The target was phospholipase A2 from Anatidae.

Target sequence: MNSLLVLALLPADFPPGSSLAGGNLWDLQKMLTKVTGRNAILYYSFYGCYCGLGGRGRPKDATDRCCQLHDTCYDGLLRHGCDAKKQRYRYSWHGGSPTCHRDSWCAQLSCECDRSLGLCLRSSRRSYSKRYRLYPRYRCR

Starting antibody Fv: VH: EVQLVESGGGLVQPGGSLRLSCAASGYTFDDDMVHWVRQAPGKGLEWIGGILPDLDLTIFSPKFKGRFTISADTSKNTAYLQMNSLRAEDTAVYYCARLEDYGYLAYWGQGTLVTVSS VL: DIQMTQSPSSLSASVGDRVTITCRASSSVDDLWLHWYQQKPGKAPKLLIYSADNLQSGVPSRFSGSRSGTDFTLTISSLQPEDFATYYCQQNDGSGIRATFGQGTKVEIK

Predicted starting complex, target first:
């Protein structure tokens, strides 16, 4: 998760049907919340060394490794002219997971990066640790 | 096993204050939200609000902002509902429940009765 | 705000009857965020069905859930004496952290 979602931008009540203007942040946040069953902003925006803002150092656990892989996924797309952080995409929900729609190369692959993150976070739920939920980035080395 | 136990209910005069407690055990209290839900006699369930203890993050139903506050003490694995300026219509059984993934409530306390009467 | 309206508000039925309770959302609600509870007098609510159609562990198979459009349905295929209770739907608005209950449906056994 390369997008910055600071707690200062989260009111005590989350807006239902938020009108986050057309960026991948809205698509990513909604998909992750649906895939994991947990509010992605609260649980994953500042997790470990890689969830949220880009990162460095050794990932703290399986959840953080999911985010590291997602950062790598986005970096790969960016090197080929696709800014996944700004790319809108469409997906449908089938069999308990998202299915990315055929679309432009950048939209489809951006969706696949996010889908893979969601599934990875879900499979890592048991090792999720609150001590990493607001992890200070200076300790990432 | 997951357990939630409410306490602190009782009789209070209109305009009074009361603090309810929700003691949690059998899970890592800090990791999951605790919600407060009330039920007036003969009426339906009404969500008040909740707290995520490790972030000290509270949310409220719009109806309950102002007079009620929610807090937690992670050293005691306990959530609190502070109710001020109580009115007769606040007479209810007050439950706490743990919010599960996908937002359902599988673990409830037994409830504590609050009666606001002169 | 998504409002949840249950129908009927109450009903009377005989043991063995098929009972259907509907919860209608004021706007679209994802299946994943709609849940059903049973509450008997003097007791805390008990989860029956989560995410529209998943039966909670220990709940009898005569209970089922389904969806058609904005209408969610709880069905009791053959009503039993212990099913005398009030039933509530509850939803989370896609944030996963808010809870909104329907007004309840009281089931009385004749």
């Amino acid at each position: 998760m390369n997008s910055l979602l600071v707690l200062a931008l989260l009111p005590a009540d989350f807006p239902p049907g938020s009108s986050l203007a057309g960026g991948n942040l809205w698509d990513l946040q909604k998909m992750l919340t649906k895939v994991t069953g947990r509010n992605a902003i609260l649980y994953y925006s500042f997790y470990g060394c890689y969830c949220g803002l880009g990162g460095r150092g050794r990932p703290k656990d399986a959840t953080d490794r999911c985010c590291q892989l997602h950062d790598t996924c986005y970096d790969g797309l960016l090197r080929h002219g696709c800014d996944a952080k700004k790319q809108r995409y469409r997906y449908s929900w089938h069999g308990g997971s998202p299915t990315c729609h055929r679309d432009s190369w950048c939209a489809q692959l951006s969706c696949e990066c996010d889908r893979s993150l969601g599934l990875c976070l879900r499979s890592s739920r048991r090792s999720y640790s609150k001590r990493y939920r607001l992890y200070p980035r200076y300790r990432c080395r | 096993e997951v357990q939630l136990v409410e306490s602190g209910g009782g009789l209070v005069q209109p305009g009074g204050s009361l603090r309810l407690s929700c003691a949690a055990s059998g899970y890592t209290f800090d990791d999951d939200m605790v919600h407060w839900v009330r039920q007036a006699p003969g009426k339906g369930l009404e969500w008040i609000g909740g707290i995520l203890p490790d972030l000290d993050l509270t949310i409220f139903s719009p109806k309950f902002k102002g007079r009620f506050t929610i807090s937690a003490d992670t050293s005691k694995n306990t959530a609190y509902l502070q109710m001020n300026s109580l009115r007769a219509e606040d007479t209810a059984v007050y439950y706490c429940a743990r919010l599960e993934d996908y937002g359902y409530l599988a673990y409830w306390g037994q409830g504590t009765l609050v009666t606001v009467s002169s | 705000d998504i409002q949840m309206t249950q129908s009927p508000s109450s009903l009377s039925a005989s043991v063995g009857d098929r009972v259907t309770i509907t919860c209608r959302a004021s706007s679209s609600v994802d299946d994943l965020w709609l849940h059903w509870y049973q509450q008997k007098p003097g007791k805390a609510p008990k989860l029956l069905i989560y995410s529209a159609d998943n039966l909670q562990s220990g709940v009898p198979s005569r209970f089922s859930g389904s969806r058609s459009g904005t209408d969610f349905t709880l069905t009791i295929s053959s009503l039993q004496p212990e099913d005398f209770a009030t039933y509530y739907c509850q939803q989370n608005d896609g944030s996963g952290i808010r809870a909104t209950f329907g007004q309840g449906t009281k089931v009385e056994i004749k």

All structures and binding outcomes described here were predicted from models of the complex, not measured.

Within the binder, the H:Y102->F replacement was predicted to leave affinity about the same, so the starting design remained the current lead. (H: and L: mark the heavy and light chains, each numbered sequentially; unprefixed residues are the target's.) In CDR-H3, the tyrosine had packed against T36 and G37 and hydrogen-bonded to the backbone of V35. Phenylalanine lost that bond and the T36 contact but kept both the packing and the main-chain hydrogen bond with G37, suggesting that the hydroxyl was dispensable.

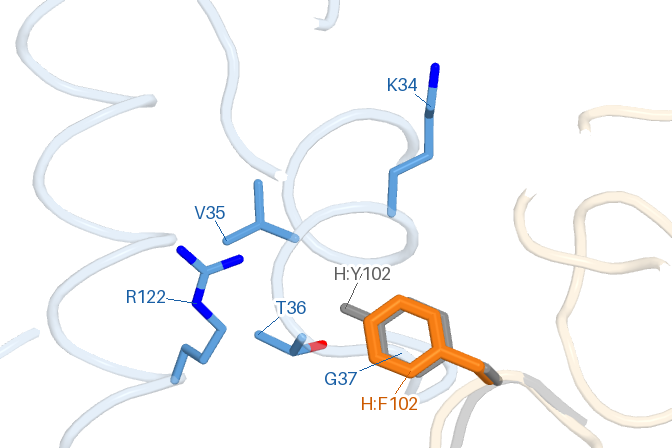
H:Y102->F beside target residues V35, T36 and G37, with the old side chain in gray, the new one in orange and the target in blue. The close-ups each come from a single predicted structure, whose polar contacts are dashed; the description keeps to bonds found in a majority of the models.

As far as predicted binding went, L:L32->V was beneficial, and this variant became the current lead. Like leucine, valine at this CDR-L1 position lay against K34 and W93. Nearby, L:D30 added packing to its salt bridge with K34, while L:I97 lost contact with L42. The smaller side chain may have let the loop settle more closely around the lysine.

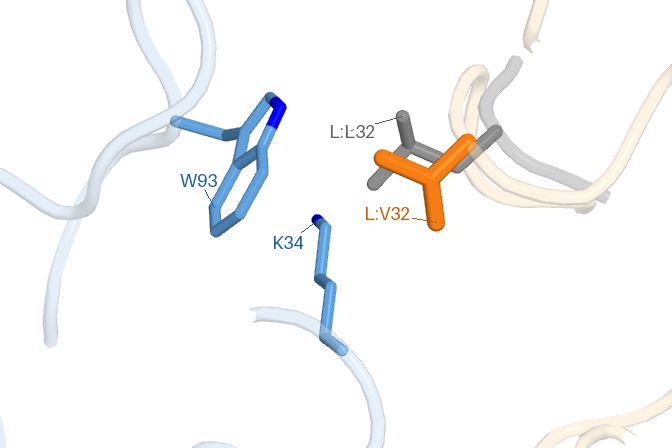
L:L32->V with target residues K34 and W93.

The model indicated that L:D30->S weakened the interface, and the replacement was dropped. The CDR-L1 aspartate had packed against K34 and formed a salt bridge with it, whereas serine offered only a hydrogen bond. A neutral hydroxyl was probably a poor substitute for a carboxylate beside this lysine. Further away, the salt bridge from H:D32 to R125 also disappeared.

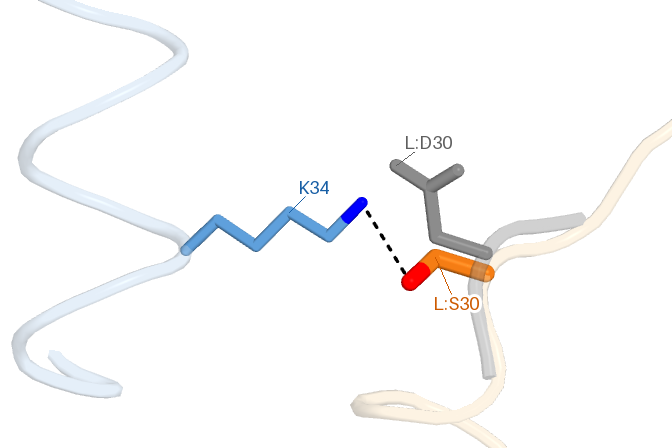
L:D30->S with target residue K34.

The H:L52->N/H:L55->I change decreased the binder's predicted affinity and was not kept. In CDR-H2, H:L52 had rested on L42 and Y43, and H:L55 on R133 and L134. Their replacements only grazed the target, and H:D32 again lost R125. Asparagine is polar and isoleucine branches close to the backbone, so either could have spoiled the fit to this largely nonpolar patch.

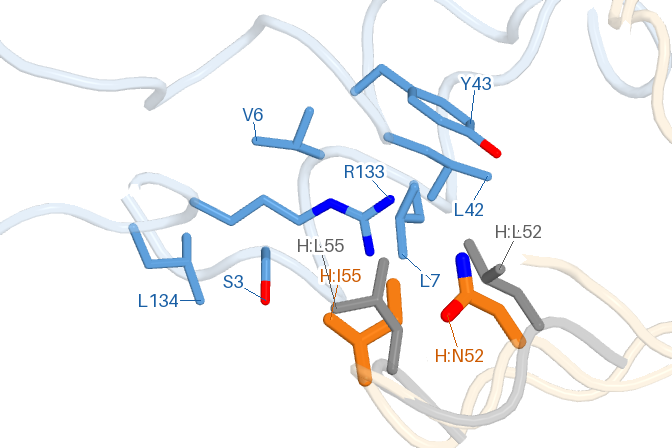
H:L52->N/H:L55->I among target residues L42, Y43, R133 and L134.

For computed binding, H:D101->L/L:S95->D was detrimental, leaving the current lead in place. The CDR-H3 aspartate had formed salt bridges with R38 and R125; leucine packed against both arginines but could not balance their charge. In CDR-L3, the new aspartate kept the backbone hydrogen bond to N39 but lost serine's contact with F14. Links from H:D31 to R133 and from H:D32 to R125 also broke. Removing the acid beside the arginines was a plausible cause, though it was not tested alone.

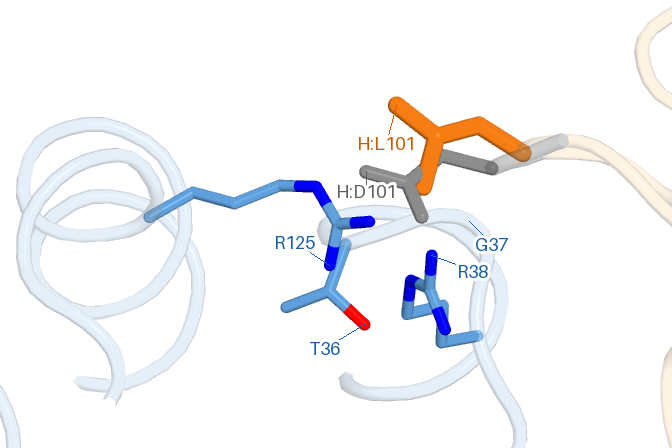
H:D101->L with target residues R38 and R125.

In the model, H:D32->Y/L:S95->E weakened the interface, and it was set aside. Tyrosine in CDR-H1 merely brushed R125, where aspartate had made a salt bridge. The glutamate preserved the backbone bond to N39 but not the packing on F14. Neighbouring contacts shifted too: H:D31 exchanged K130 and R133 for a backbone bond to R38, H:L52 left L42, and L:I97 reached N39. This rearrangement may have mattered more than the salt bridge itself.

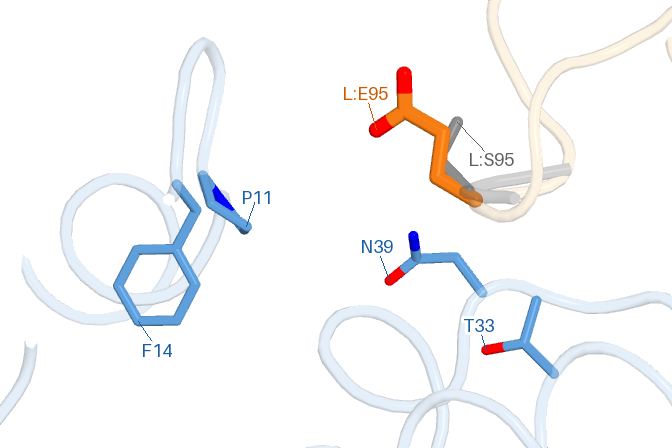
L:S95->E near target residues F14 and N39.

Within the binder, H:Y102->G sharply decreased predicted affinity and was rejected. The tyrosine had covered V35, T36 and G37 at the end of a target helix, and with glycine no reliable bound arrangement emerged. Since phenylalanine had been tolerated, the ring appeared to be what mattered, supplying packing surface and perhaps holding the main chain in place against G37.

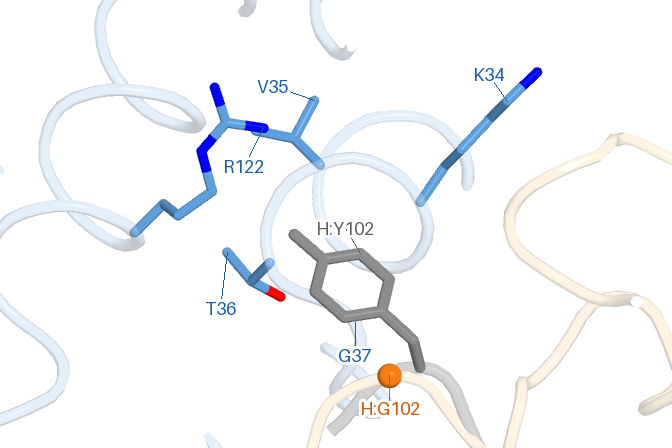
H:Y102->G, superimposed on the earlier design's pose, with target residues V35, T36 and G37.

Where predicted binding was concerned, H:L57->R/L:D30->F was strongly detrimental and was discarded. The CDR-H2 leucine had packed on L42 and the light-chain aspartate had paired with K34, but the variant could not be placed on the target with any certainty. It put a positive charge at a hydrophobic contact and removed the lysine's acidic partner, and either might have been responsible.

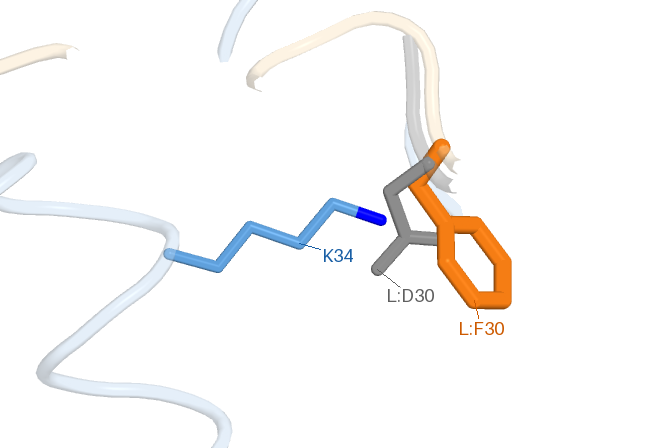
L:D30->F, overlaid on the earlier design's pose, beside target residue K34.

Modelling suggested that H:D30->S/L:D30->V greatly weakened the interface, so the current lead stood. Each aspartate had packed against a lysine and formed a salt bridge with it, K130 for the heavy chain and K34 for the light. Without them, no dependable binding geometry was found. These charge pairs may have anchored the two chains, although the heavy-chain share was not isolated.

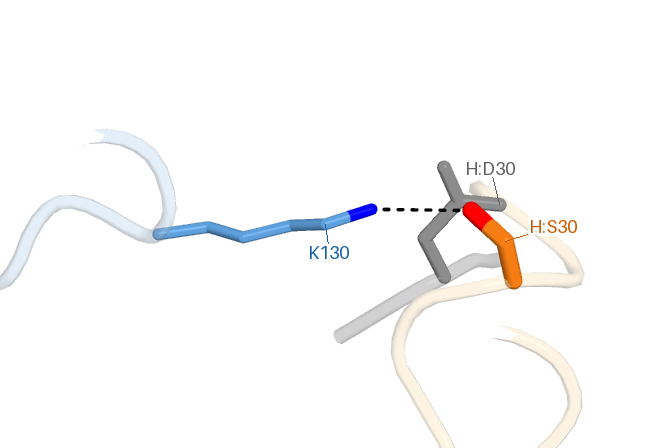
H:D30->S with target residue K130.

The H:D32->L/H:M33->F change increased predicted affinity and gave a new current lead. In CDR-H1, leucine gave up the salt bridge to R125 and sat only lightly against R38, Y43 and R125. Phenylalanine packed on L42, whereas methionine had scarcely reached Y43, and L:I97 gained contact with N39. Better cover of the hydrophobic L42 may have outweighed the lost charge pair, especially with H:D101 still serving R125, but neither replacement could be credited alone.

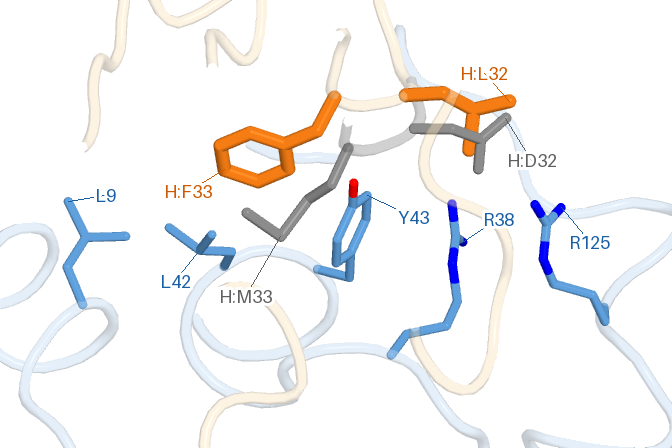
H:D32->L/H:M33->F with target residues R38, L42, Y43 and R125.

In terms of modelled binding, H:T28->I/H:L55->T/L:S95->N was detrimental and was not retained. Isoleucine in CDR-H1 packed on K130 as threonine had, while the CDR-H2 residue moved from L134 to L5. The asparagine kept the backbone bond to N39 and added a hydrogen bond to the main chain of A8. Losing the leucine contact with L134 may have been costly, but the contacts gave no clear explanation.

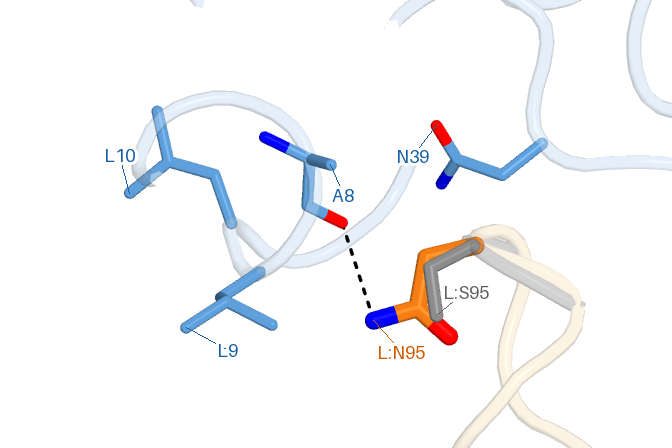
L:S95->N with target residues A8 and N39.

According to the model, H:L32->D/L:V32->L/L:L34->F weakened the interface, and the current lead was unchanged. The restored aspartate did not recover its salt bridge to R125, and the restored leucine met K34 and W93 as valine had. Framework position L:34 made no consistent target contact with either residue, while H:D101 gained packing on G37. These contacts did not account for the decline, though it agreed with the earlier advantage of valine at L:32.

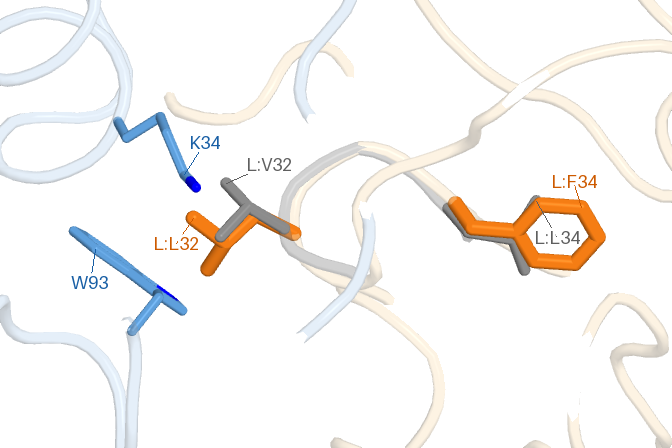
L:V32->L/L:L34->F near target residues K34 and W93.

Within the binder, H:F33->I/L:R98->W greatly decreased expected affinity and was dropped. Isoleucine only skimmed L42 and Y43, apparently lacking the reach of the phenyl ring. In CDR-L3, arginine had hydrogen-bonded to the backbone of L9, whereas tryptophan found no stable contact. H:D101 also stopped packing on R38. The damage could not be apportioned between the replacements.

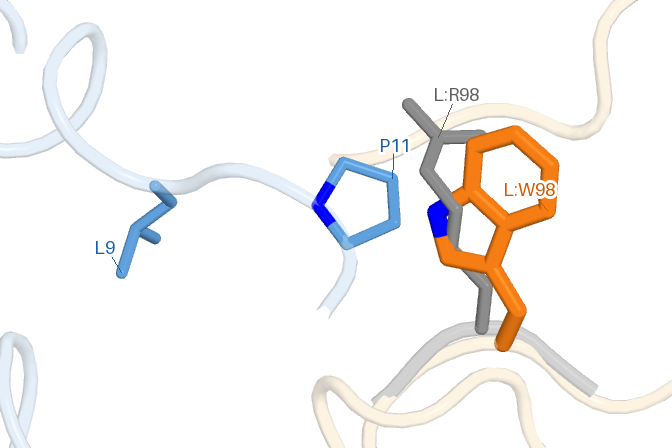
L:R98->W with target residues L9 and P11.

As far as computed binding went, H:T58->Q/L:W33->Y was strongly detrimental and was not carried forward. The CDR-H2 position was marginal to the interface, just brushing L9 before and after. The framework tryptophan, however, had packed on T33 and G37, while tyrosine made only glancing contact with T33 and K34. The smaller ring was therefore the likelier cause, since a broad indole can lie across the backbone exposed at a glycine.

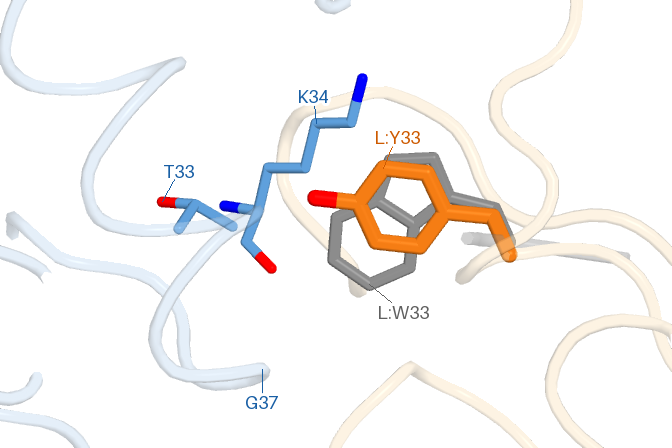
L:W33->Y with target residues T33, K34 and G37.

The model had H:D101->Q/L:R98->L severely weakening the interface, and the variant was rejected. The aspartate had paired with R38 and R125 and the arginine had bonded to the L9 backbone; without them, no convincing complex was obtained. Glutamine, like the leucine tried earlier at H:101, lacked the charge that would complement the target's arginines. However, the other variant lacking L:R98 had also fared very poorly, so both losses may have contributed.

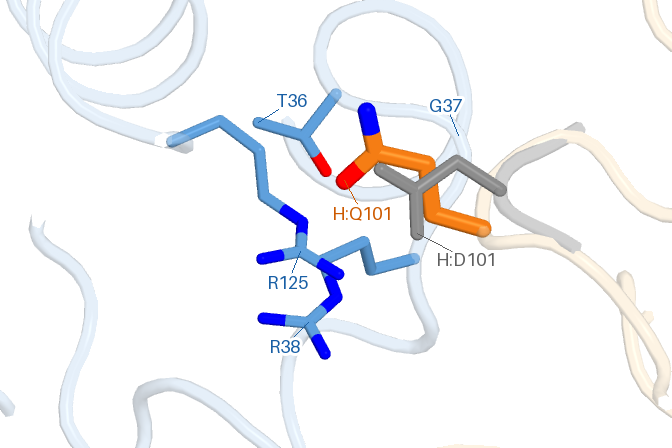
H:D101->Q, placed on the earlier design's pose, with target residues R38 and R125.

The H:Y102->F/L:G94->E/L:I97->L change increased predicted affinity, and this variant became the current lead. Phenylalanine lost the hydrogen bond to V35 but retained packing on V35, T36 and G37 and the main-chain bond to G37. In CDR-L3, leucine packed on N39 as isoleucine had, and glutamate lightly met K30 and T33, where glycine had brushed A12 and T33. H:I59 lost contact with L9. An acid near K30 might have helped electrostatically, but no salt bridge was seen and the source of the gain remained uncertain.

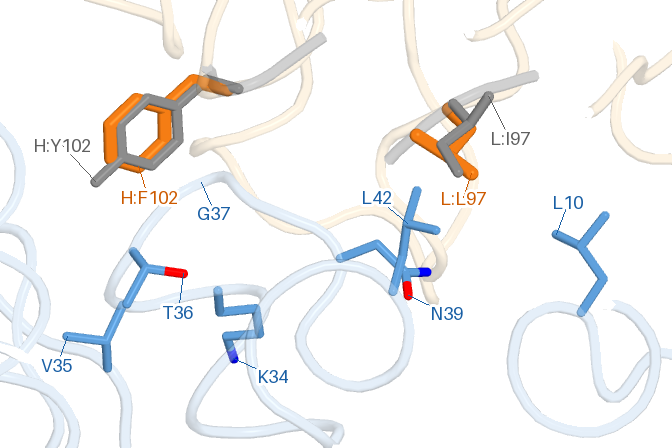
H:Y102->F/L:I97->L with target residues V35, T36, G37 and N39.

For predicted binding, L:D31->S was essentially neutral, and the aspartate was kept. Neither residue at this CDR-L1 position held a persistent contact with the target. The contrast with the same replacement at neighbouring L:D30 suggested that an acid's value depended on its having a basic partner within reach.

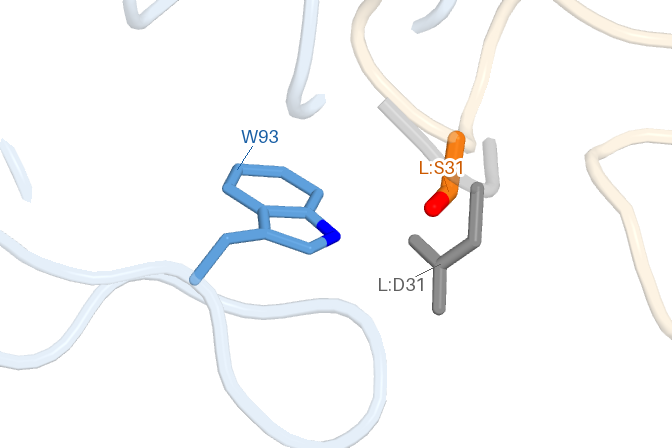
L:D31->S near target residue W93.

The best design overall carried H:D32->L/H:M33->F/H:Y102->F in the heavy chain and L:L32->V/L:G94->E/L:I97->L in the light chain. It was predicted to bind far better than the starting antibody, with a confidently modelled interface.

Final sequence: VH: EVQLVESGGGLVQPGGSLRLSCAASGYTFDDLFVHWVRQAPGKGLEWIGGILPDLDLTIFSPKFKGRFTISADTSKNTAYLQMNSLRAEDTAVYYCARLEDFGYLAYWGQGTLVTVSS VL: DIQMTQSPSSLSASVGDRVTITCRASSSVDDVWLHWYQQKPGKAPKLLIYSADNLQSGVPSRFSGSRSGTDFTLTISSLQPEDFATYYCQQNDESGLRATFGQGTKVEIK

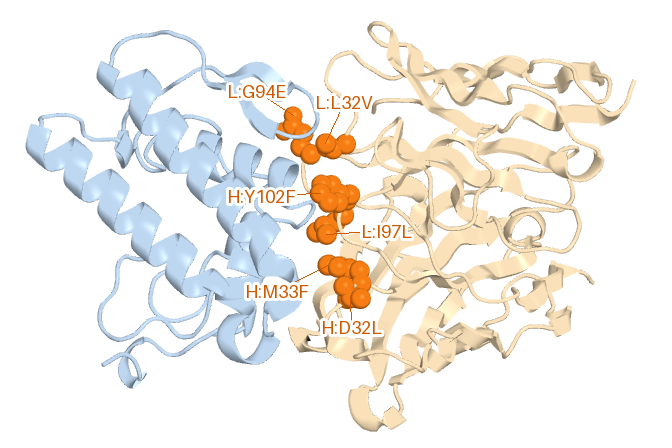
The final complex, with the target in pale blue, the binder in pale orange and the side chains that differ from the start as orange spheres.

Taken together, the predictions favored acids placed directly against the target's basic residues: L:D30 at K34, H:D101 at R38 and R125, and H:D30 at K130. The evidence was cleanest for L:D30, the only one of these replaced on its own. H:D54 also paired with R133 but was never varied. Not every acid was needed, since L:D31 could be exchanged and H:D32 was absent from the best design.

Among these charges, the models favored well-fitted nonpolar side chains. The stretch from T33 to G37 called for an aromatic ring at H:102, with or without a hydroxyl, and apparently for tryptophan at L:33. L42 was covered by H:F33, H:L52 and H:L57, and valine suited K34 and W93 better than leucine at L:32. N39 was held by L:L97 and the backbone of L:S95. The predictions argued against neutralizing the anchoring aspartates, shrinking the aromatic contacts, or putting polar or positive side chains around L42. Variants replacing H:L55, L:S95 or L:R98 also fared worse, although always in combination with other replacements.